Researcher: The target is a HEPN domain-containing protein from Chitinophaga, possibly a single domain of it: MELKNYSTVSNAFYKVVQAEAKIDELITAIKTTSLPASEKYAYQAFCYAMMAKEASGMLQKGKYIQQYGEFIGKSIVINNDCYEARLMRFIVEKKLSEVNFVSHKQTDIEFLSANVETIQDDCLKHVTLKALSNV

The starting design is a 65-residue minibinder: SNADYKAIMKVNGESPERRKEDAKILKKILERLEKSGDDSEETREIKKLIRNLLFVIALLEDDDN

Modelled complex:
């Protein structure tokens, strides 16, 4: 699959998900790229979820998850149909195979499935198709 | 309750085995608080803390496998 149409930020995100780059590359791309607020909050939320995995100690991990929840929520409030927010929330939540206390998994699967063929970003499309194939 | 808070504060999540035990304790407390009907701000904050910690445990479980 060739990636022809993407942004600096979506490419950094793609590489991080593929384990081809560290989270720092995505953090830098977010800082140096002008993004609509909803998209920016979604990418920032994803970074907090990844930082939670790396942090030392349950308290620090819990703080990063709180930040993730806050930022993903802000993204959705601004634009309920933000593709990045739905994708990143799905990626984070799909690994929660245990009982979910608040679950968006099903609604995000439906949204992504309905929209993946029409989005213009090849990096987001590739990540979406891989995430959906592992359901 | 004070007993619930003490149990939550003992969560340390240092190993996969410890995280399994931590999750059991947290789920039990959360279930009881949800059944209690207590709508106080203190209870809402405790539930939020528990949910964040369970979320962390679930994320780390993926890495354990």
């Amino acid at each position: 699959m060739e990636l022809k149409n993407y942004s600096t930020v979506s490419n950094a995100f793609y590489k991080v998900v593929q384990a081809e780059a560290k989270i720092d590359e995505l953090i830098t791309a977010i800082k140096t790229t002008s993004l609509p607020a909803s998209e920016k909050y979604a990418y920032q939320a994803f970074c907090y979820a990844m930082m939670a995995k790396e942090a030392s100690g349950m308290l620090q991990k819990g703080k990063y998850i709180q930040q993730y929840g806050e930022f993903i929520g802000k993204s959705i409030v601004i634009n309920n149909d933000c593709y990045e927010a739905r994708l990143m929330r799905f990626i984070v939540e799909k690994k929660l195979s245990e009982v979910n206390f608040v679950s968006h998994k099903q609604t995000d699967i439906e949204f992504l499935s309905a929209n993946v063929e029409t989005i213009q970003d090849d990096c987001l499309k590739h990540v979406t198709l891989k995430a959906l194939s592992n359901v | 309750s004070n007993a619930d808070y003490k149990a939550i504060m003992k969560v340390n999540g240092e190993s996969p085995e410890r995280r399994k035990e931590d999750a059991k304790i947290l789920k039990k407390i959360l279930e009881r608080l949800e059944k209690s009907g207590d709508d106080s701000e203190e209870t809402r904050e405790i539930k939020k803390l528990i949910r964040n910690l369970l979320f962390v445990i679930a994320l780390l479980e993926d890495d354990d496998n």

How does it sit?

Modeller: All structures and outcomes here are computed predictions, not measurements. The binder mainly uses its third helix. Its Leu53, Val56 and Ile57, with loop residue Val11, gather around the target's Met58, while Phe55 lies against the target's Ile65, Tyr68, Val92 and Leu96. The binder's Asp62 and Asp63 form salt bridges with the target's Lys95 and Lys53, respectively.

Researcher: The binder's Asn12, in a loop, grazes the target's Met58. What does Asn12Lys do?

Modeller: Predicted affinity falls. The mutant has no reliable docked position, so contacts cannot explain why. We keep the starting design.

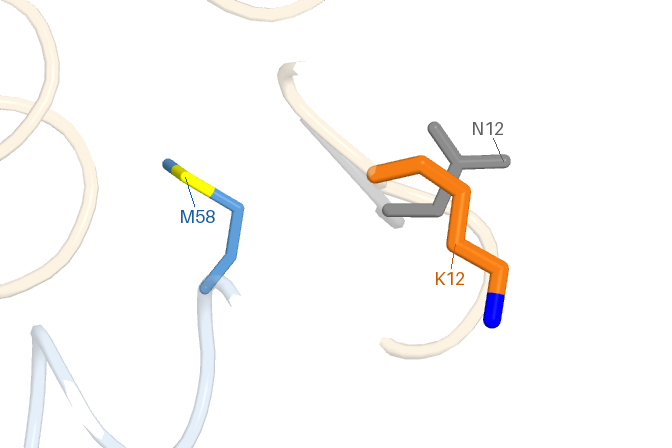
Asn12Lys near the target's Met58, with the old side chain gray, the new one orange and target residues blue. Here and below, any dashes link polar atoms that lie close in one sampled model; the text goes by what most predictions agree on, which may be fewer bonds.

Researcher: And Ile46Met? That isoleucine, in the binder's third helix, has no stable target contact.

Modeller: Computed binding goes up sharply, making this the current lead. Methionine makes no stable contact either, though the binder's Phe55 gains the target's Glu93 and its Ala58 loses the target's Leu96. The flexible side chain may let the helix settle differently.

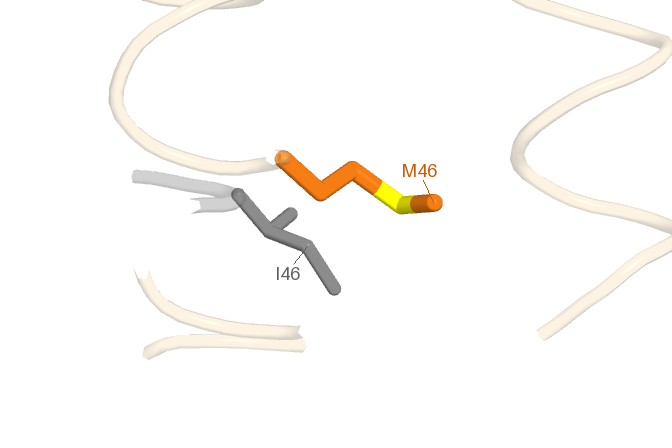
Ile46Met, with no target residue close enough to draw.

Researcher: In that helix, Ile57 rests on the target's Met58, and Ala58 now only brushes the target's Leu96 and Val99. What about Ile57Leu with Ala58Phe?

Modeller: Predicted binding is reduced, so the current lead stays. Leucine still meets Met58 and phenylalanine presses on Leu96 and Val99, but the binder's Asn52 loses the target's Gln66. The ring may nudge the helix aside, though either substitution could be responsible.

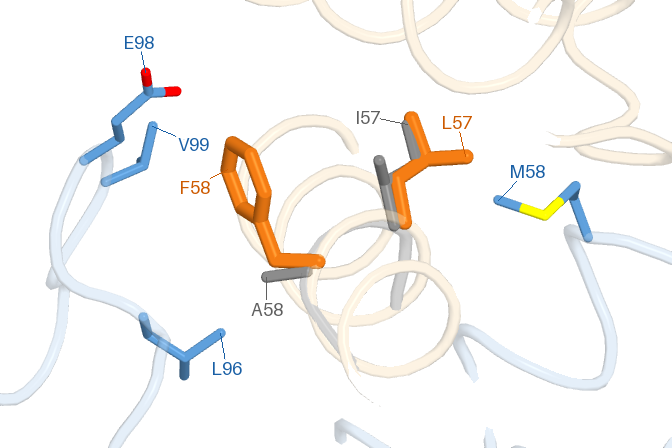
Ala58Phe and Ile57Leu with the target's Met58, Leu96, Glu98 and Val99.

Researcher: What about Lys48Gln with Phe55Thr, also in the third helix? Lys48 touches the target's Gln66, and Phe55 its Ile65, Tyr68, Val92, Glu93, Leu96 and Phe101.

Modeller: Predicted affinity increases, and this becomes the current lead. Glutamine hardly reaches Gln66, and threonine keeps only Ile65. However, the binder's Lys27 gains a hydrogen bond to the target's Ser97, its Leu30 meets the target's Phe101, and its Ala58 meets the target's Lys95. Removing the ring may let the second helix approach, but the two substitutions cannot be separated.

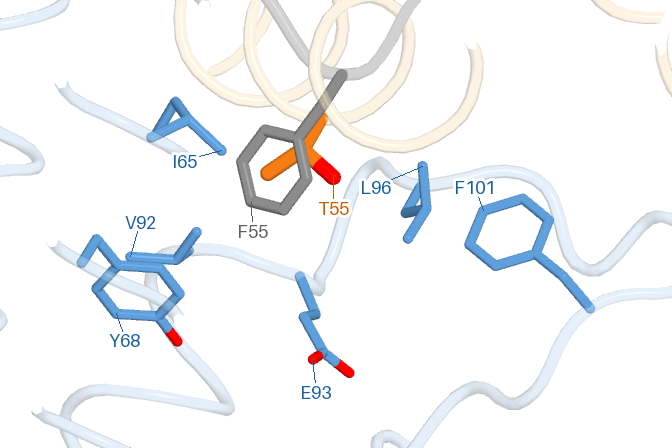
Phe55Thr with the target's Ile65, Tyr68, Val92, Glu93, Leu96 and Phe101.

Researcher: How do Ala3Pro, Glu31Lys and Leu49Met fare, one in each binder helix? Glu31 skims the target's Asn100, and the others have no lasting contact.

Modeller: Predicted binding is improved, and all three carry forward in the current lead. None of the new residues holds a target contact, and the binder's Asp62 loses some packing against the target's Lys94. The contacts leave the gain unexplained.

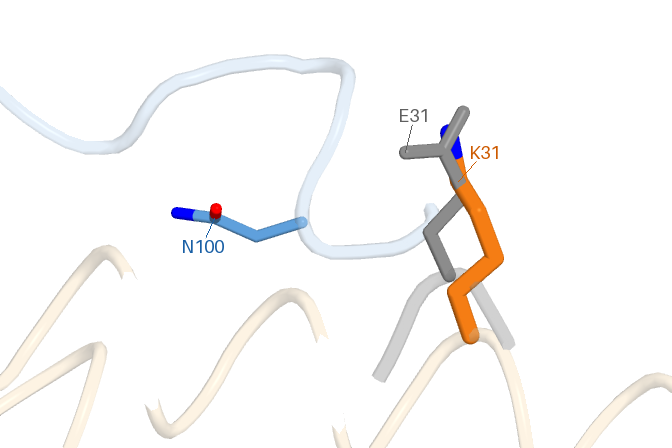
Glu31Lys beside the target's Asn100.

Researcher: Tyr5 and Ile25, in the binder's first and second helices, do not engage the target. What about Tyr5Arg with Ile25Val?

Modeller: Predicted binding is essentially unchanged, and the current lead stands. Neither replacement engages the target, which probably explains the tolerance.

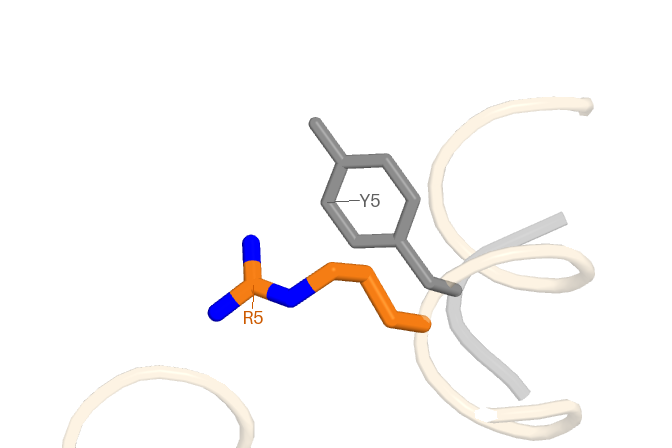
Tyr5Arg, with no target residue within drawing range.

Researcher: Suppose Ile25Val comes with Asn12Lys, where the asparagine still grazes the target's Met58?

Modeller: Computed binding goes down, so neither is kept. Valine stays clear of the target, and lysine only grazes Met58. The third helix shifts its contacts: Asp62 swaps its salt bridge from the target's Lys94 to Lys95, and Leu59 loses the target's Ala49. Lysine is the likelier cause, given its earlier result.

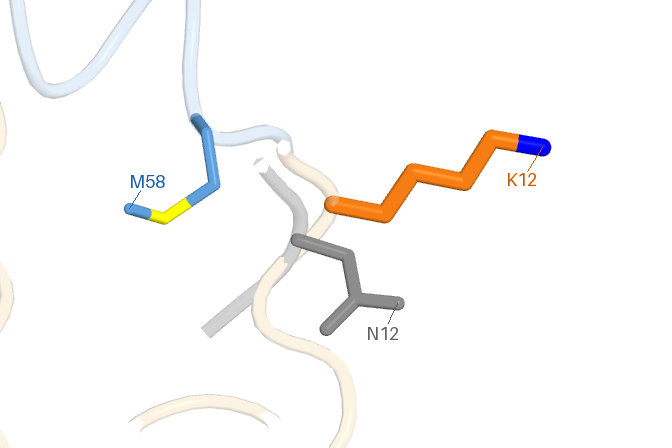
Asn12Lys next to the target's Met58.

Researcher: In the third helix, Arg51 lies on the target's Phe101, Leu53 on its Met58 and Thr55 on its Ile65. What happens with Arg51Met, Leu53Ser and Thr55Met?

Modeller: Predicted affinity falls steeply, and we keep the current lead. No dependable binding arrangement emerges. Serine might strip hydrophobic cover from Met58, or either methionine might fit poorly, but no single substitution can be blamed.

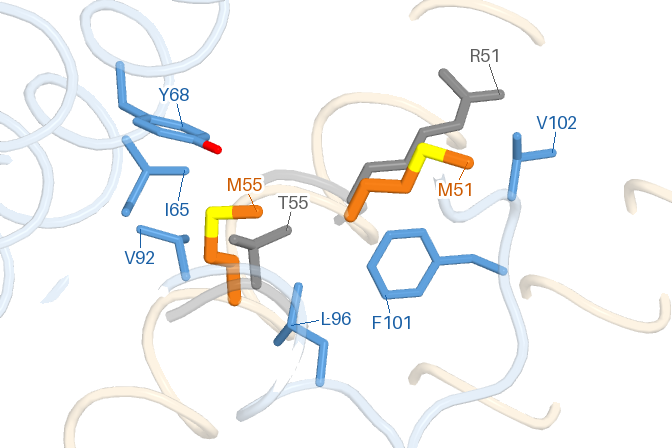
Thr55Met and Arg51Met with the target's Ile65, Tyr68, Val92, Leu96, Phe101 and Val102.

Researcher: The binder's Glu34, in the second helix, just reaches the target's Asn100. Its Asp62, in the third, pairs with the target's Lys94 and leans on Lys95. What about Glu34Arg with Asp62Glu?

Modeller: Predicted affinity holds about level, so the current lead remains. Arginine packs against Asn100 and hydrogen-bonds to its side chain and backbone, while glutamate keeps the Lys94 salt bridge. Packing on Lys95 from position 62 disappears, as does the contact between the binder's Val11 and the target's Met58. Gains and losses may cancel.

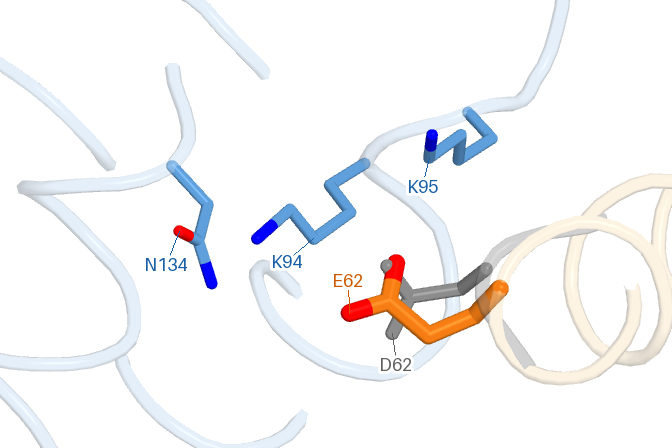
Asp62Glu with the target's Lys94, Lys95 and Asn134.

Researcher: What does Asn12Lys do alone in the current lead, given that light touch on the target's Met58?

Modeller: Predicted affinity decreases, and asparagine stays. Lysine barely reaches Met58, but the binder's Asp62 again pairs with the target's Lys95, which the binder's Ala58 and Glu61 no longer touch. Lysine therefore suffices for the loss, perhaps by altering the loop and how the binder sits.

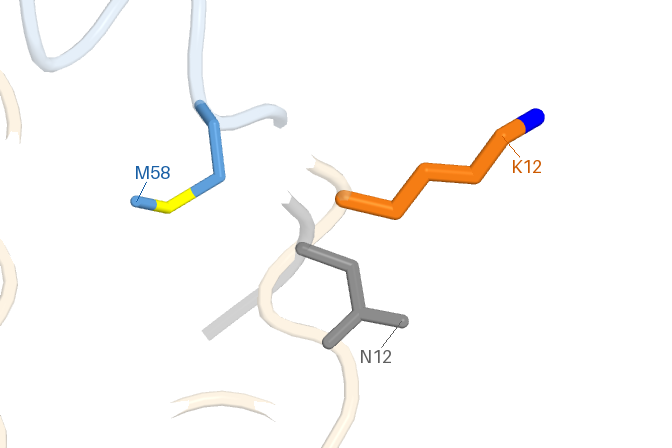
Asn12Lys and the target's Met58.

Researcher: And Leu60Glu with Asp62Trp, late in the third helix? Leu60 lies along the target's Lys61, and Asp62 bridges to the target's Lys94 and touches Lys95.

Modeller: Computed binding goes down a long way, and both are dropped. The complex is too uncertain to read contacts from. Tryptophan cannot form a salt bridge, and glutamate may cover the hydrocarbon stem of Lys61 poorly, so either could contribute.

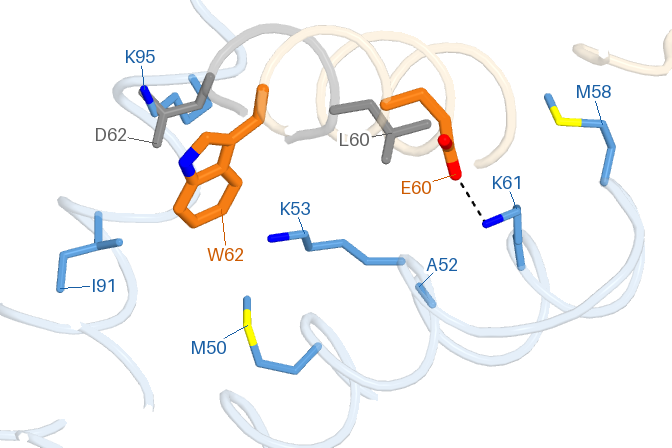
Asp62Trp and Leu60Glu with target residues including Lys53, Met58, Lys61, Ile91 and Lys95.

Researcher: What about Arg51Gln, Leu54Val and Ala58Lys along that helix? Arg51 touches the target's Phe101, Leu54 its Asn100 and Phe101, and Ala58 its Lys95 and Leu96.

Modeller: Predicted binding is greatly reduced, leaving the current lead in place. The mutant finds no convincing placement. Shorter side chains may lose Phe101, and lysine brings bulk and like charge near Lys95, but their effects are entangled.

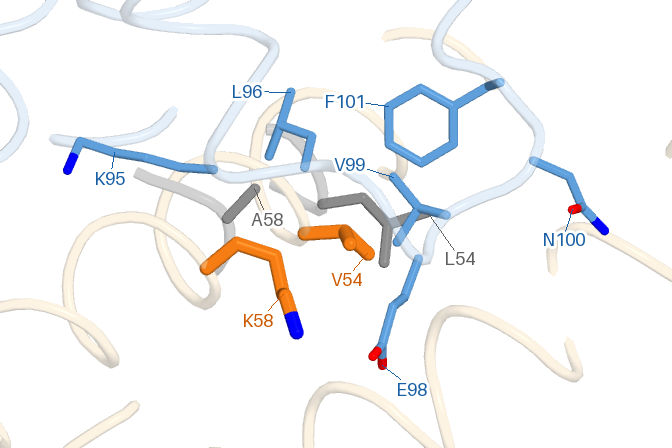
Ala58Lys and Leu54Val with the target's Lys95, Leu96, Glu98, Val99, Asn100 and Phe101.

Researcher: Lys10, in the binder's first helix, has no persistent target contact. What does Lys10Glu do?

Modeller: Computed binding hardly moves, and it is not adopted. Glutamate also makes no contact, so charge here seems to matter little.

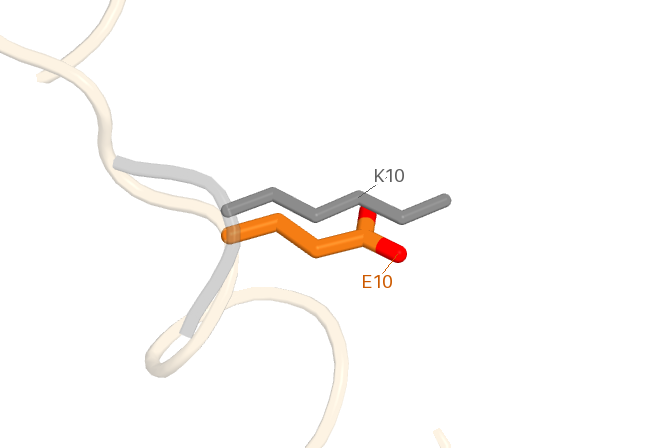
Lys10Glu, with no target residue near enough to show.

Researcher: And Asp62His alone, where the binder's aspartate meets the target's Lys94 and Lys95?

Modeller: Predicted affinity decreases markedly, so aspartate stays. Histidine touches Lys95 but forms no salt bridge, and the binder's Leu59 moves from the target's Ala49 and Lys53 to its Lys95 and Leu96. A negative charge probably anchors this end of the helix, consistent with the glutamate and tryptophan mutants.

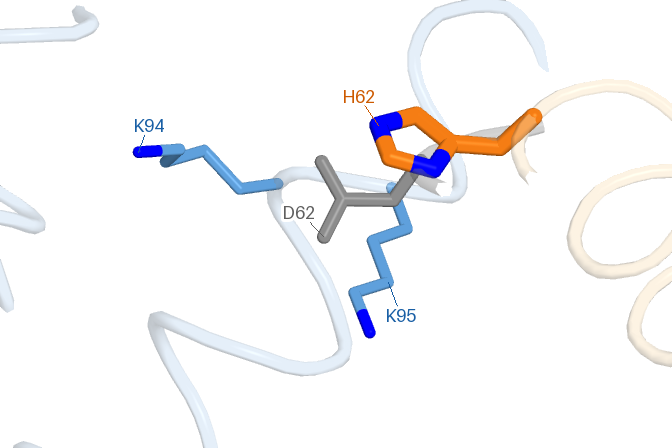
Asp62His with the target's Lys94 and Lys95.

Researcher: What about Asn12Pro, at the binder loop position that skims the target's Met58?

Modeller: Computed binding goes down heavily, and the current lead is retained. Proline does pack against Met58, but the binder's Ile57 loses that contact, and its Asn52 loses the target's Gly62 and Gln66. Asparagine may support a loop shape that neither proline nor lysine preserves.

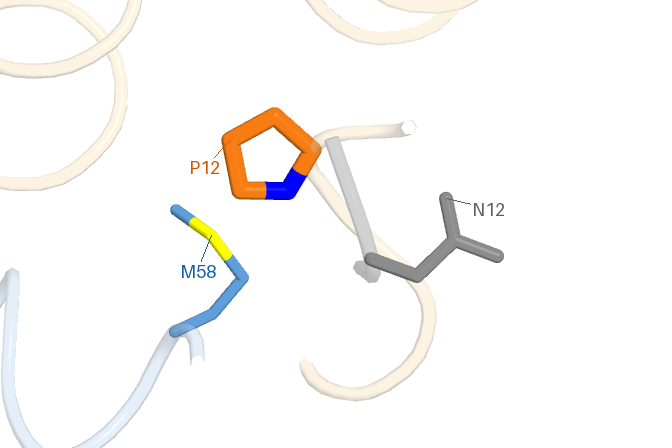
Asn12Pro beside the target's Met58.

Researcher: And Ile25Val alone, at that second-helix position without target contact?

Modeller: Predicted binding is practically unchanged, so isoleucine stays. Valine makes no contact either, and the binder's Asn52 loses the target's Gly62 at little apparent cost. This fits lysine causing the loss when Ile25Val accompanied Asn12Lys.

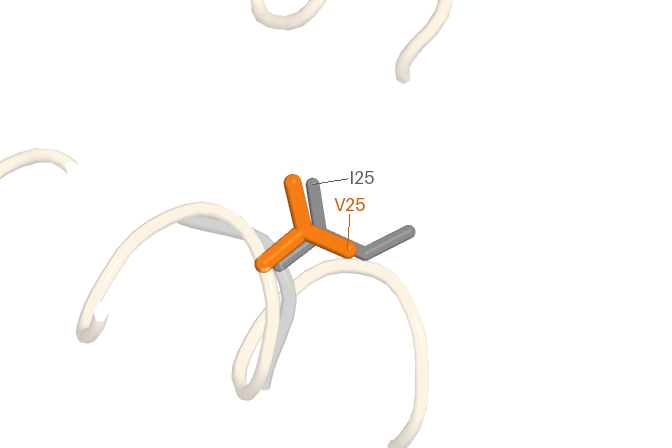
Ile25Val, with no target residue close enough to appear.

Researcher: Which design is best overall?

Modeller: The one carrying Ala3Pro, Glu31Lys, Ile46Met, Lys48Gln, Leu49Met and Phe55Thr. Its interface is confidently modelled, and its predicted binding is far better than the starting design's.

Its sequence is: SNPDYKAIMKVNGESPERRKEDAKILKKILKRLEKSGDDSEETREMKQMIRNLLTVIALLEDDDN

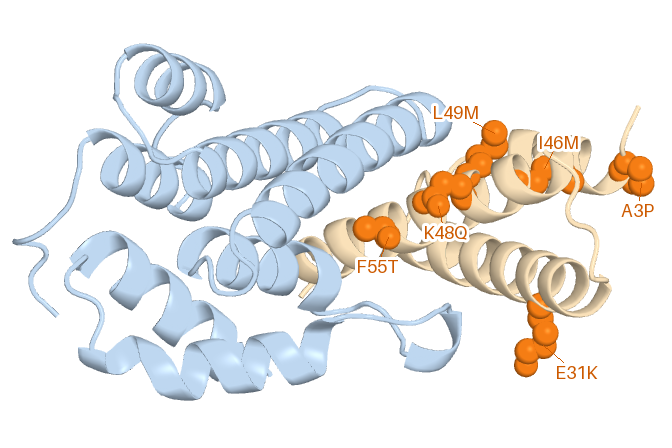
The final complex, with the target pale blue, the binder pale orange and side chains that differ from the start as orange spheres.

Researcher: So what does this target want from a binder?

Modeller: The predictions favor a helix with hydrophobic Leu53, Val56 and Ile57 around the target's Met58. The binder's Asn52 hydrogen-bonds to the target's Gln66, its Arg51 and Leu54 cover the target's Phe101, and its Leu59 and Leu60 lie against the target's Lys53 and Lys61, respectively. Acidic residues at binder positions 62 and 63 meet the target's Lys94 and Lys53, with the clearest evidence at 62.

They also favor methionine at binder position 46, despite its lack of direct contact, and asparagine at 12. Small side chains appear to suit 55 and 58, although those positions only changed alongside others. They argue against lysine or proline at 12, losing the acid at 62, and assuming that extra contacts from one side chain improve the whole interface.